The target is an RNA polymerase sigma-70 region 2 domain-containing protein from an unclassified Mesorhizobium, possibly just one domain of it.

Target sequence: MPFKDKDLLPGQCGDEHLLGALRIMARQYRGGSAKSAEKLVELTLETAIEEYGRRPADMSLFRWLRAIMQRHLN

Starting nanobody, numbered sequentially along the chain: QVQLQESGGGLVQPGGSLRLSCAASGSTGNIFVMGWYRQAPGKQRELVAAIFLSFFTRYADSVKGRFTISRDNAKNTVYLQMNSLKPEDTAVYYCTAATPRRPGRYWGQGTQVTVSS

Here is the predicted structure of the unmutated complex.
């Protein structure tokens, strides 16, 4: 189920859903290597912390994180 | 539409501890990052610590093992526990936050931390 920004509140079930979605997506990109997938999630969130001031206003939080993760694949 | 208020700064001796707090108020729905930056005189502002939602933290290498960021989601408040303080930690510490509705970062006005004999 796609996440929406308004569904994500600090300390609520939405946090775990987003983390779970990131982990699933990373495993799909990294062919089932759990270590490689967890590193990809880590890199994505590190970059998000560095760049969140420049997130485009028309991009949802999930779409933005997906774009960041994709940058780390290349 | 989000206001950030820092507190807890002050003067402390080397080896001491301080706990910074930053409360967010106003239109605070969906804050997905809160964090701390610091700036010493004549230097560029640098990340100290940040927390993404409630599950991912990042620290500058210079503070790892000494500083701990935490967040109270019910209060929209972030904390920075600073232990084993060194003179090099002297700076103005700024709280930051980001929401999905607005690009950019909200910034607090800063709180001075001075570590000196």
């Amino acid at each position: 189920m796609p996440f929406k920004d308004k569904d994500l509140l600090p300390g609520q079930c939405g946090d775990e859903h987003l983390l779970g979605a990131l982990r699933i997506m990373a495993r799909q990109y990294r062919g089932g290597s759990a270590k490689s997938a967890e590193k990809l999630v880590e890199l994505t969130l590190e970059t998000a912390i560095e760049e969140y001031g420049r997130r485009p206003a028309d991009m949802s939080l999930f779409r933005w994180l997906r774009a960041i993760m994709q940058r780390h694949l290349n | 539409q989000v206001q950030l208020q820092e507190s807890g700064g002050g003067l402390v001796q080397p080896g001491g501890s301080l706990r910074l707090s930053c409360a967010a108020s106003g239109s605070t729905g969906n804050i997905f990052v809160m964090g701390w930056y610091r700036q010493a005189p004549g230097k560029q502002r640098e990340l100290v610590a940040a927390i993404f939602l409630s599950f991912f933290t990042r620290y500058a290498d210079s503070v790892k093992g000494r500083f701990t960021i935490s967040r109270d989601n019910a209060k929209n408040t972030v904390y920075l526990q600073m232990n084993s303080l060194k003179p090099e930690d002297t700076a103005v510490y700024y709280c930051t936050a980001a929401t999905p509705r607005r690009p950019g970062r909200y910034w607090g006005q800063g709180t001075q931390v001075t570590v000196s004999s």

All structures and effects described here are predictions from a model, and none has been checked by experiment.

We begin with p.Phe56Leu, which scores far below the starting design. In the binder's CDR2, Phe56 lies against a target helix, covering Leu45 and Ile49 along with Glu42 and Glu46. With leucine, the model finds no reliable placement for the nanobody. Leucine is still hydrophobic, so this patch probably needs the breadth of a ring. The starting design remains the parent sequence.

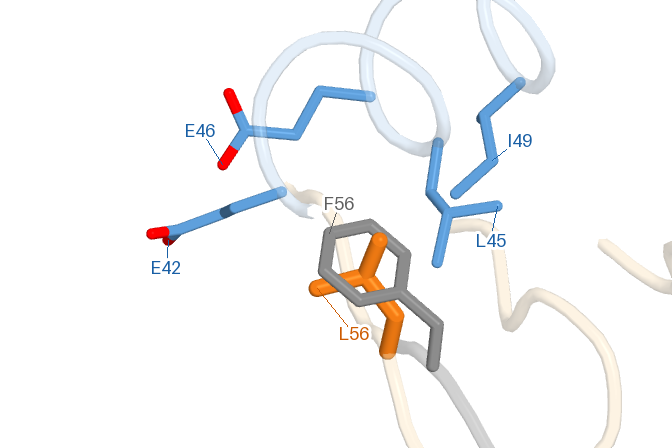
Here is p.Phe56Leu beside target Glu42, Leu45, Glu46 and Ile49, with the old side chain gray, the new one orange and the target's residues blue. The close-ups each come from a single predicted structure, whose polar contacts are dashed; the description keeps to bonds found in a majority of the models.

Next comes p.Phe56Ile/p.Pro100Gly, and it too ranks far lower, with the binding mode uncertain. Besides removing the same ring, it makes CDR3 more flexible where Pro100 touches target Asp5 and forms a backbone hydrogen bond to target Arg55. Losing the ring could be enough, but we cannot separate the two effects.

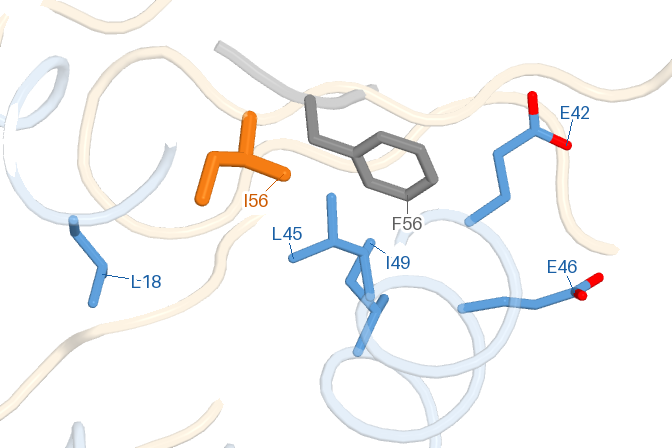
The p.Phe56Ile replacement is shown with target Leu18, Glu42, Leu45, Glu46 and Ile49.

With p.Asn30Tyr, the ranking is essentially unchanged. In CDR1, Asn30 only grazes the target's N-terminal stretch, whereas tyrosine reaches target Gly14 and Leu61 and hydrogen-bonds to the Gly14 backbone. The new contacts bring no evident gain, and we keep asparagine.

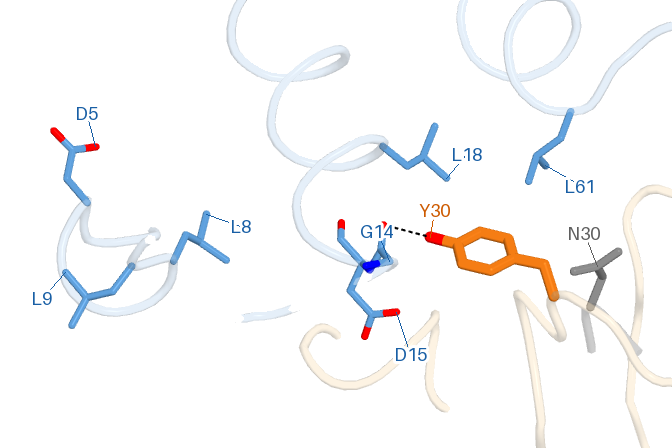
We see p.Asn30Tyr among target Asp5, Leu8, Leu9, Gly14, Asp15, Leu18 and Leu61.

The pair p.Ala50Asn/p.Ser54Asp is predicted to weaken binding greatly, and no dependable complex emerges. In the parent's CDR2, Ala50 rests on target Ile49, while Ser54 hydrogen-bonds to target Asp15 through both side chain and backbone. Asparagine brings a polar amide to a hydrophobic contact, and aspartate sets one negative charge beside another. Either could be responsible.

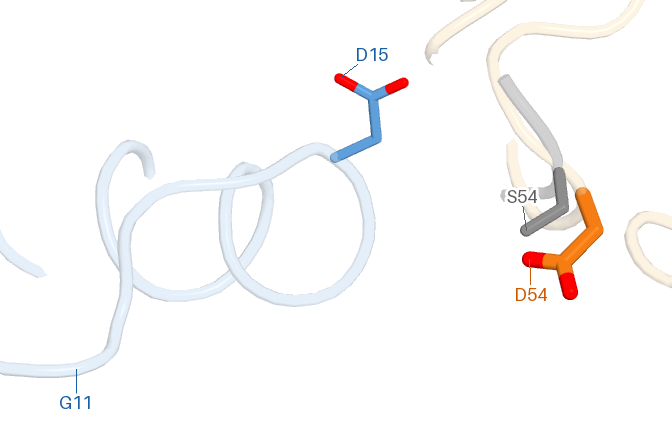
This view places p.Ser54Asp next to target Gly11 and Asp15.

Now take p.Arg105Ala, with which the modelled interface improves. Arg105, in CDR3, lies against target Tyr52 and hydrogen-bonds to the backbone of target Glu50. Alanine gives up that bond but keeps the tyrosine contact. Meanwhile, binder Pro100 reaches target Leu61, and the backbone of binder Arg102 bonds to target Arg55. The smaller residue may let the loop settle more closely. This becomes the parent sequence.

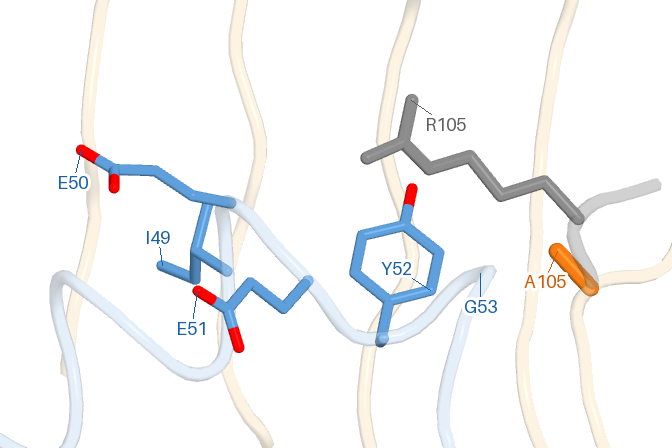
Around p.Arg105Ala are target Ile49, Glu50, Glu51, Tyr52 and Gly53.

The step p.Phe32Met scores far below this new parent. In CDR1, Phe32 nestles among target Tyr52, Leu61 and Trp64, and with methionine the model cannot position the binder with confidence. A flexible chain seems a poor substitute for a flat ring among these aromatic and aliphatic neighbours.

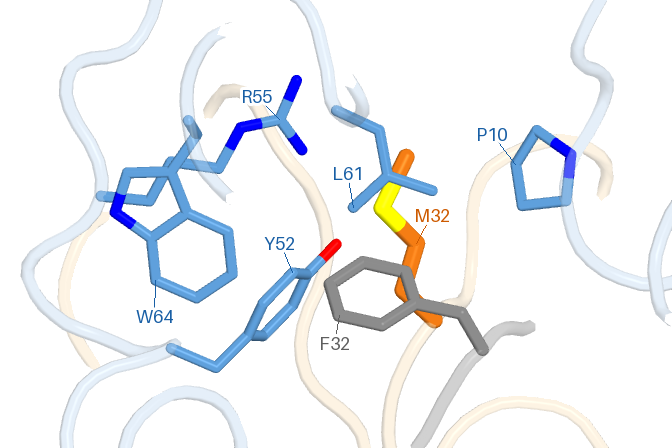
The site of p.Phe32Met is drawn with target Pro10, Tyr52, Arg55, Leu61 and Trp64.

At the same position, p.Phe32Tyr ranks about level with the parent. The ring still meets target Leu61 and Trp64, and a hydrogen bond to target Arg55 appears as the Tyr52 contact goes. Keeping the ring apparently preserves what matters, but with no gain, phenylalanine stays.

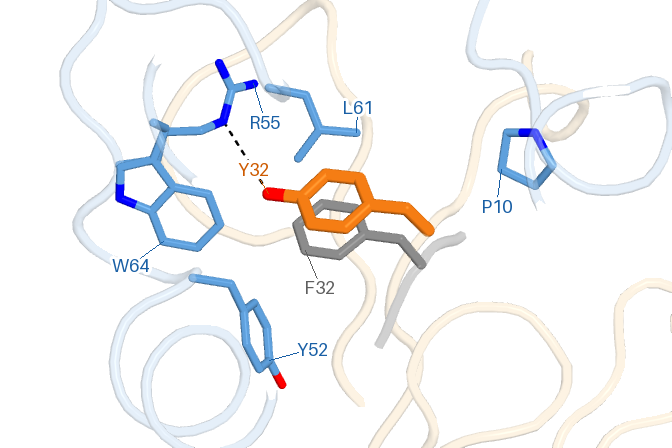
Target Pro10, Tyr52, Arg55, Leu61 and Trp64 surround p.Phe32Tyr.

Back in CDR2, p.Phe55Leu is expected to hurt. Binder Phe55 spans target Asp15, Leu19 and Leu45, while leucine reaches only Leu19. The reduced coverage is a plausible cause, at least in this parent.

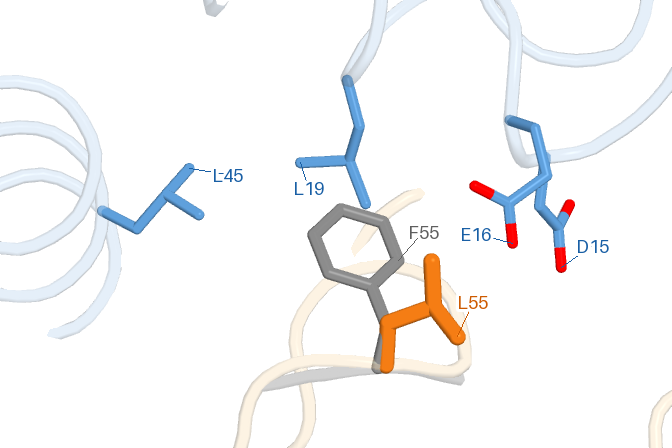
Here p.Phe55Leu faces target Asp15, Glu16, Leu19 and Leu45.

With p.Gly104Val, the modelled interface deteriorates. In CDR3, Gly104 skims target Tyr52, Gly53 and Arg55, and valine brushes only Gly53. The binder shifts, losing the contact from its Pro100 to target Leu61 and the bond from its Arg102 to target Arg55. The loop probably needs the small size or backbone freedom of glycine here.

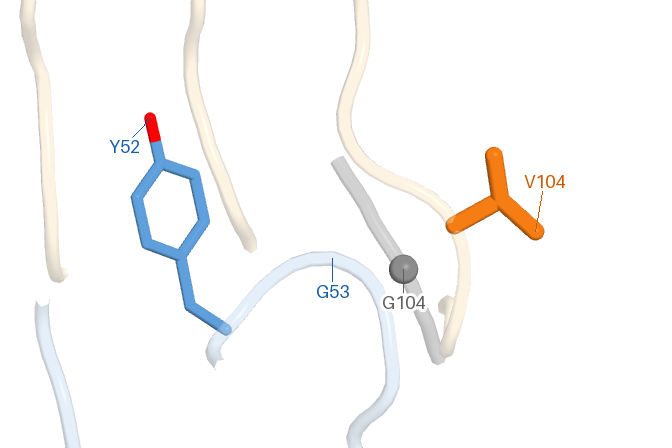
The p.Gly104Val replacement appears beside target Tyr52 and Gly53.

We turn to p.Arg58Lys/p.Pro100Ser, which scores far above the parent. In CDR2, lysine retains arginine's contact with target Ile49 and its salt bridge to target Glu50, and also touches target Glu46, an acidic setting that suits a positive charge. Serine keeps proline's contacts with target Arg55 and Leu61.

Further off, the target's N-terminus joins the interface: its Lys4 meets binder Ile51 and the backbone of binder Phe55, and its Pro2 meets binder Phe56. Binder Leu53 leaves target Leu18. The gain may owe something to this rearrangement, but neither replacement can claim it alone. Both go into the parent sequence.

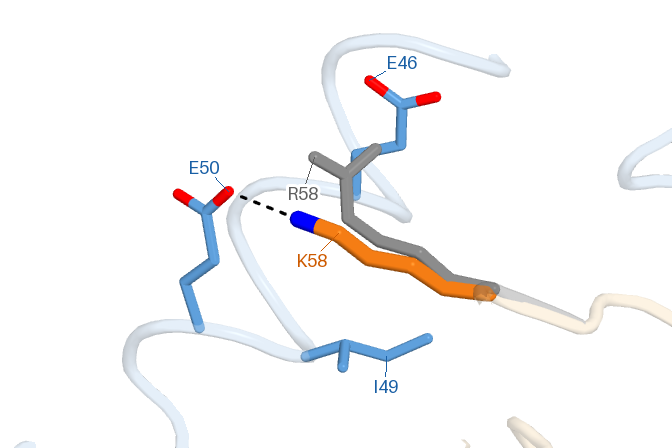
With the old binder laid onto the new pose, p.Arg58Lys is shown near target Glu46, Ile49 and Glu50.

The combination p.Val33Ile/p.Ala50Val/p.Phe56Leu ranks far lower. In CDR1, Ile33 adds target Ile49 to valine's contact with target Tyr52, and binder Val50 stays on Ile49. Binder Leu56, however, holds only target Leu45 out of the broad surface the ring covered, and several links to the target's N-terminus vanish. That fits what we saw with p.Phe56Leu alone, though the other replacements may contribute.

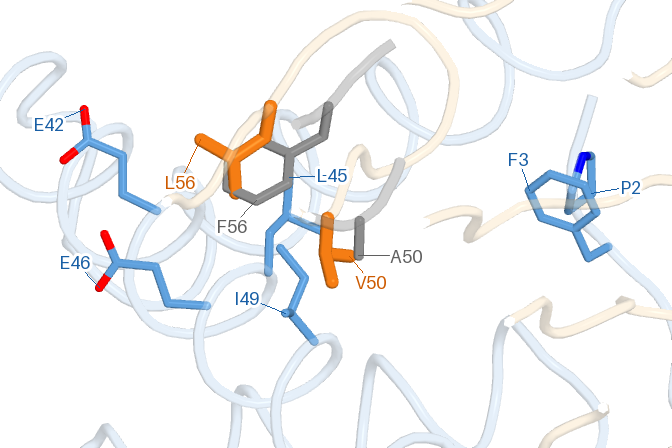
The replacements p.Phe56Leu and p.Ala50Val are drawn with target Pro2, Phe3, Glu42, Leu45, Glu46 and Ile49.

On its own, p.Phe52Ile is predicted to weaken binding. In CDR2, Phe52 reaches into a hydrophobic site formed by target Leu18, Leu45, Ala48 and Leu65. The shorter isoleucine touches just Leu45 and Ile49. Binder Phe32 takes over target Leu18 and Leu65 but leaves Tyr52 and Trp64, so filling the vacancy seems to come at a cost.

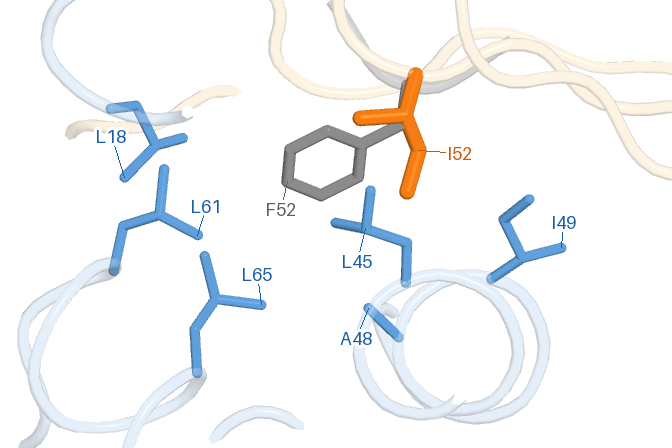
We see p.Phe52Ile among target Leu18, Leu45, Ala48, Ile49, Leu61 and Leu65.

For p.Phe32Leu/p.Phe55Trp, the modelled interface deteriorates sharply. Binder Leu32 keeps target Leu61 but loses Tyr52 and Trp64. Binder Trp55 still covers target Asp15, Leu19 and Leu45, but loses Asp7, Leu8 and the backbone bond to Lys4. The missing ring and the added bulk could each play a part.

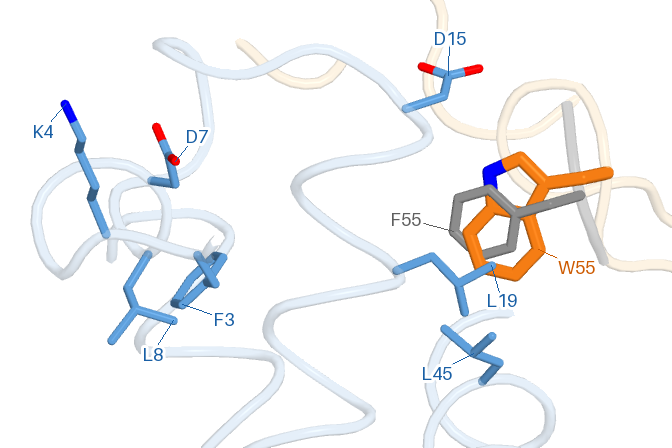
This close-up shows p.Phe55Trp with target Phe3, Lys4, Asp7, Leu8, Asp15, Leu19 and Leu45.

Then p.Phe52Ile/p.Phe55Val/p.Pro103Gly scores above the parent. Binder Ile52 now contacts target Leu45, Ala48 and Ile49. Binder Val55 gives up nearly everything the ring touched, merely brushing target Leu19, but binder Leu53 takes up Leu19 and Leu45. In CDR3, Gly103 loosens proline's contact with target Ala57, and neighbouring Gly104 gains a backbone-to-backbone hydrogen bond with target Arg55.

Notice that p.Phe52Ile alone ranks lower, as does shrinking position 55 to leucine. Together, the smaller residues may allow CDR2 to repack while CDR3 adjusts, although we cannot divide the credit. All three are carried forward.

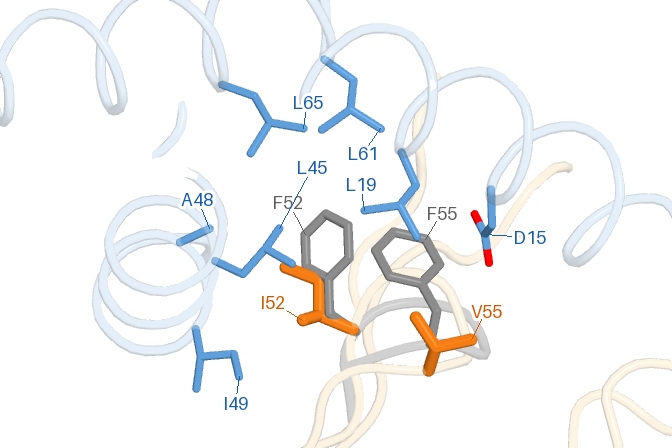
The replacements p.Phe52Ile and p.Phe55Val sit beside target Asp15, Leu19, Leu45, Ala48, Ile49, Leu61 and Leu65.

The pair p.Asn30Ser/p.Arg102Gly makes no appreciable difference to the ranking. Binder Ser30 loses asparagine's faint contacts with target Gly11 and Asp15. Binder Gly102 keeps the hydrogen bond to target Arg55, which comes from the backbone and so needs no side chain. The parent sequence stands.

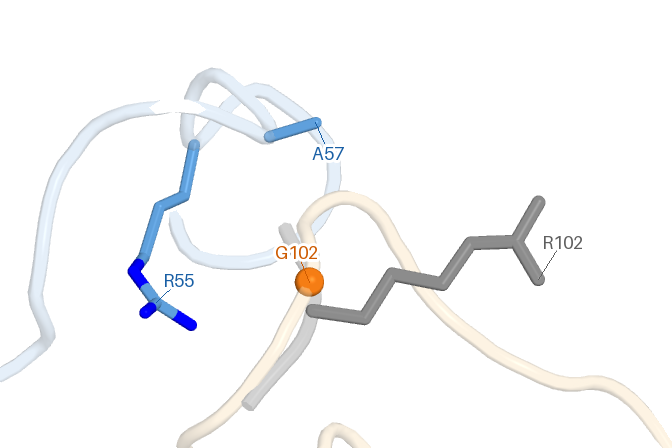
Here p.Arg102Gly is shown with target Arg55 and Ala57.

With p.Phe32Gly, the design ranks lower. The ring's packing against target Leu61 and Trp64 gives way to glancing contacts with Asp15 and Leu61. Binder Asn30, Leu53 and Val55 pick up contacts, but binder Ala98 leaves target Tyr52 and binder Ser100 loses its bond to target Arg55. Again the ring seems to matter. The contacts do not explain why the drop is milder than with methionine, though the parents differ.

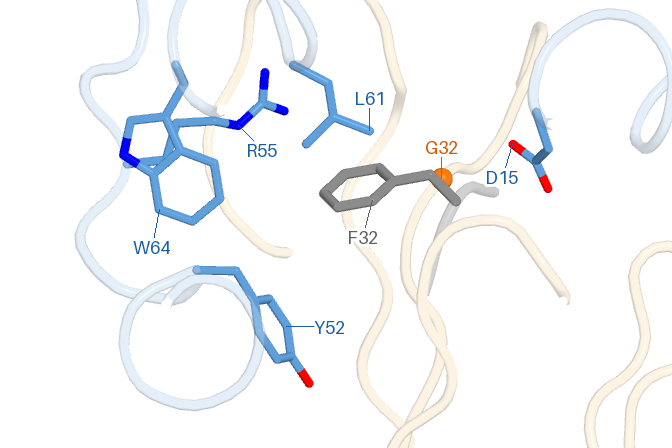
Target Asp15, Tyr52, Arg55, Leu61 and Trp64 frame p.Phe32Gly.

The best design overall is therefore p.Phe52Ile/p.Phe55Val/p.Arg58Lys/p.Pro100Ser/p.Pro103Gly/p.Arg105Ala. It scores far above the starting nanobody, and its interface is predicted with confidence.

Final sequence: QVQLQESGGGLVQPGGSLRLSCAASGSTGNIFVMGWYRQAPGKQRELVAAIILSVFTKYADSVKGRFTISRDNAKNTVYLQMNSLKPEDTAVYYCTAATSRRGGAYWGQGTQVTVSS

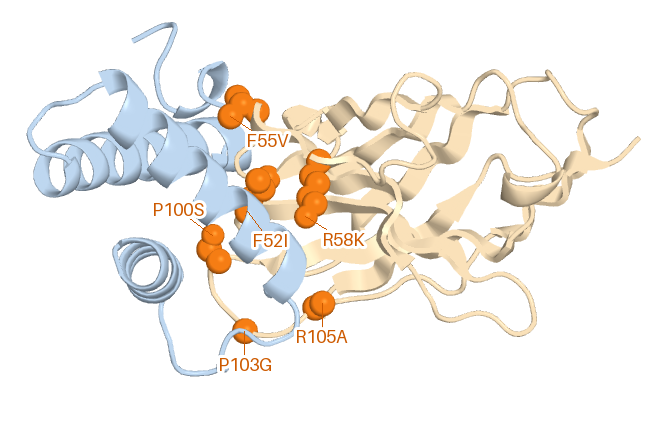
The whole final complex has the target in pale blue, the binder in pale orange and the side chains that differ from the start as orange spheres.

So what does this target want? The predictions favor aromatic rings at two binder positions: phenylalanine at 56, over target Leu45 and Ile49, and phenylalanine or tyrosine at 32, against target Leu61 and Trp64. Hydrophobic residues at binder 33, 50, 52 and 53 complete the packing, with smaller side chains at 52 and 55 favored only as a pair, alongside Gly103.

The favored polar partners are binder Ser54 for target Asp15, binder Lys58 for target Glu50 and binder Thr96 for target Tyr52. CDR3 holds target Arg55 through its backbone, and does best with small residues at 100, 103, 104 and 105.

The predictions argue against losing either ring, putting valine at 104, or shrinking 52 or 55 alone. More tentatively, they discourage a polar residue at 50 and an acid at 54, which appear only together. Extra contacts from binder position 30 bring no predicted benefit.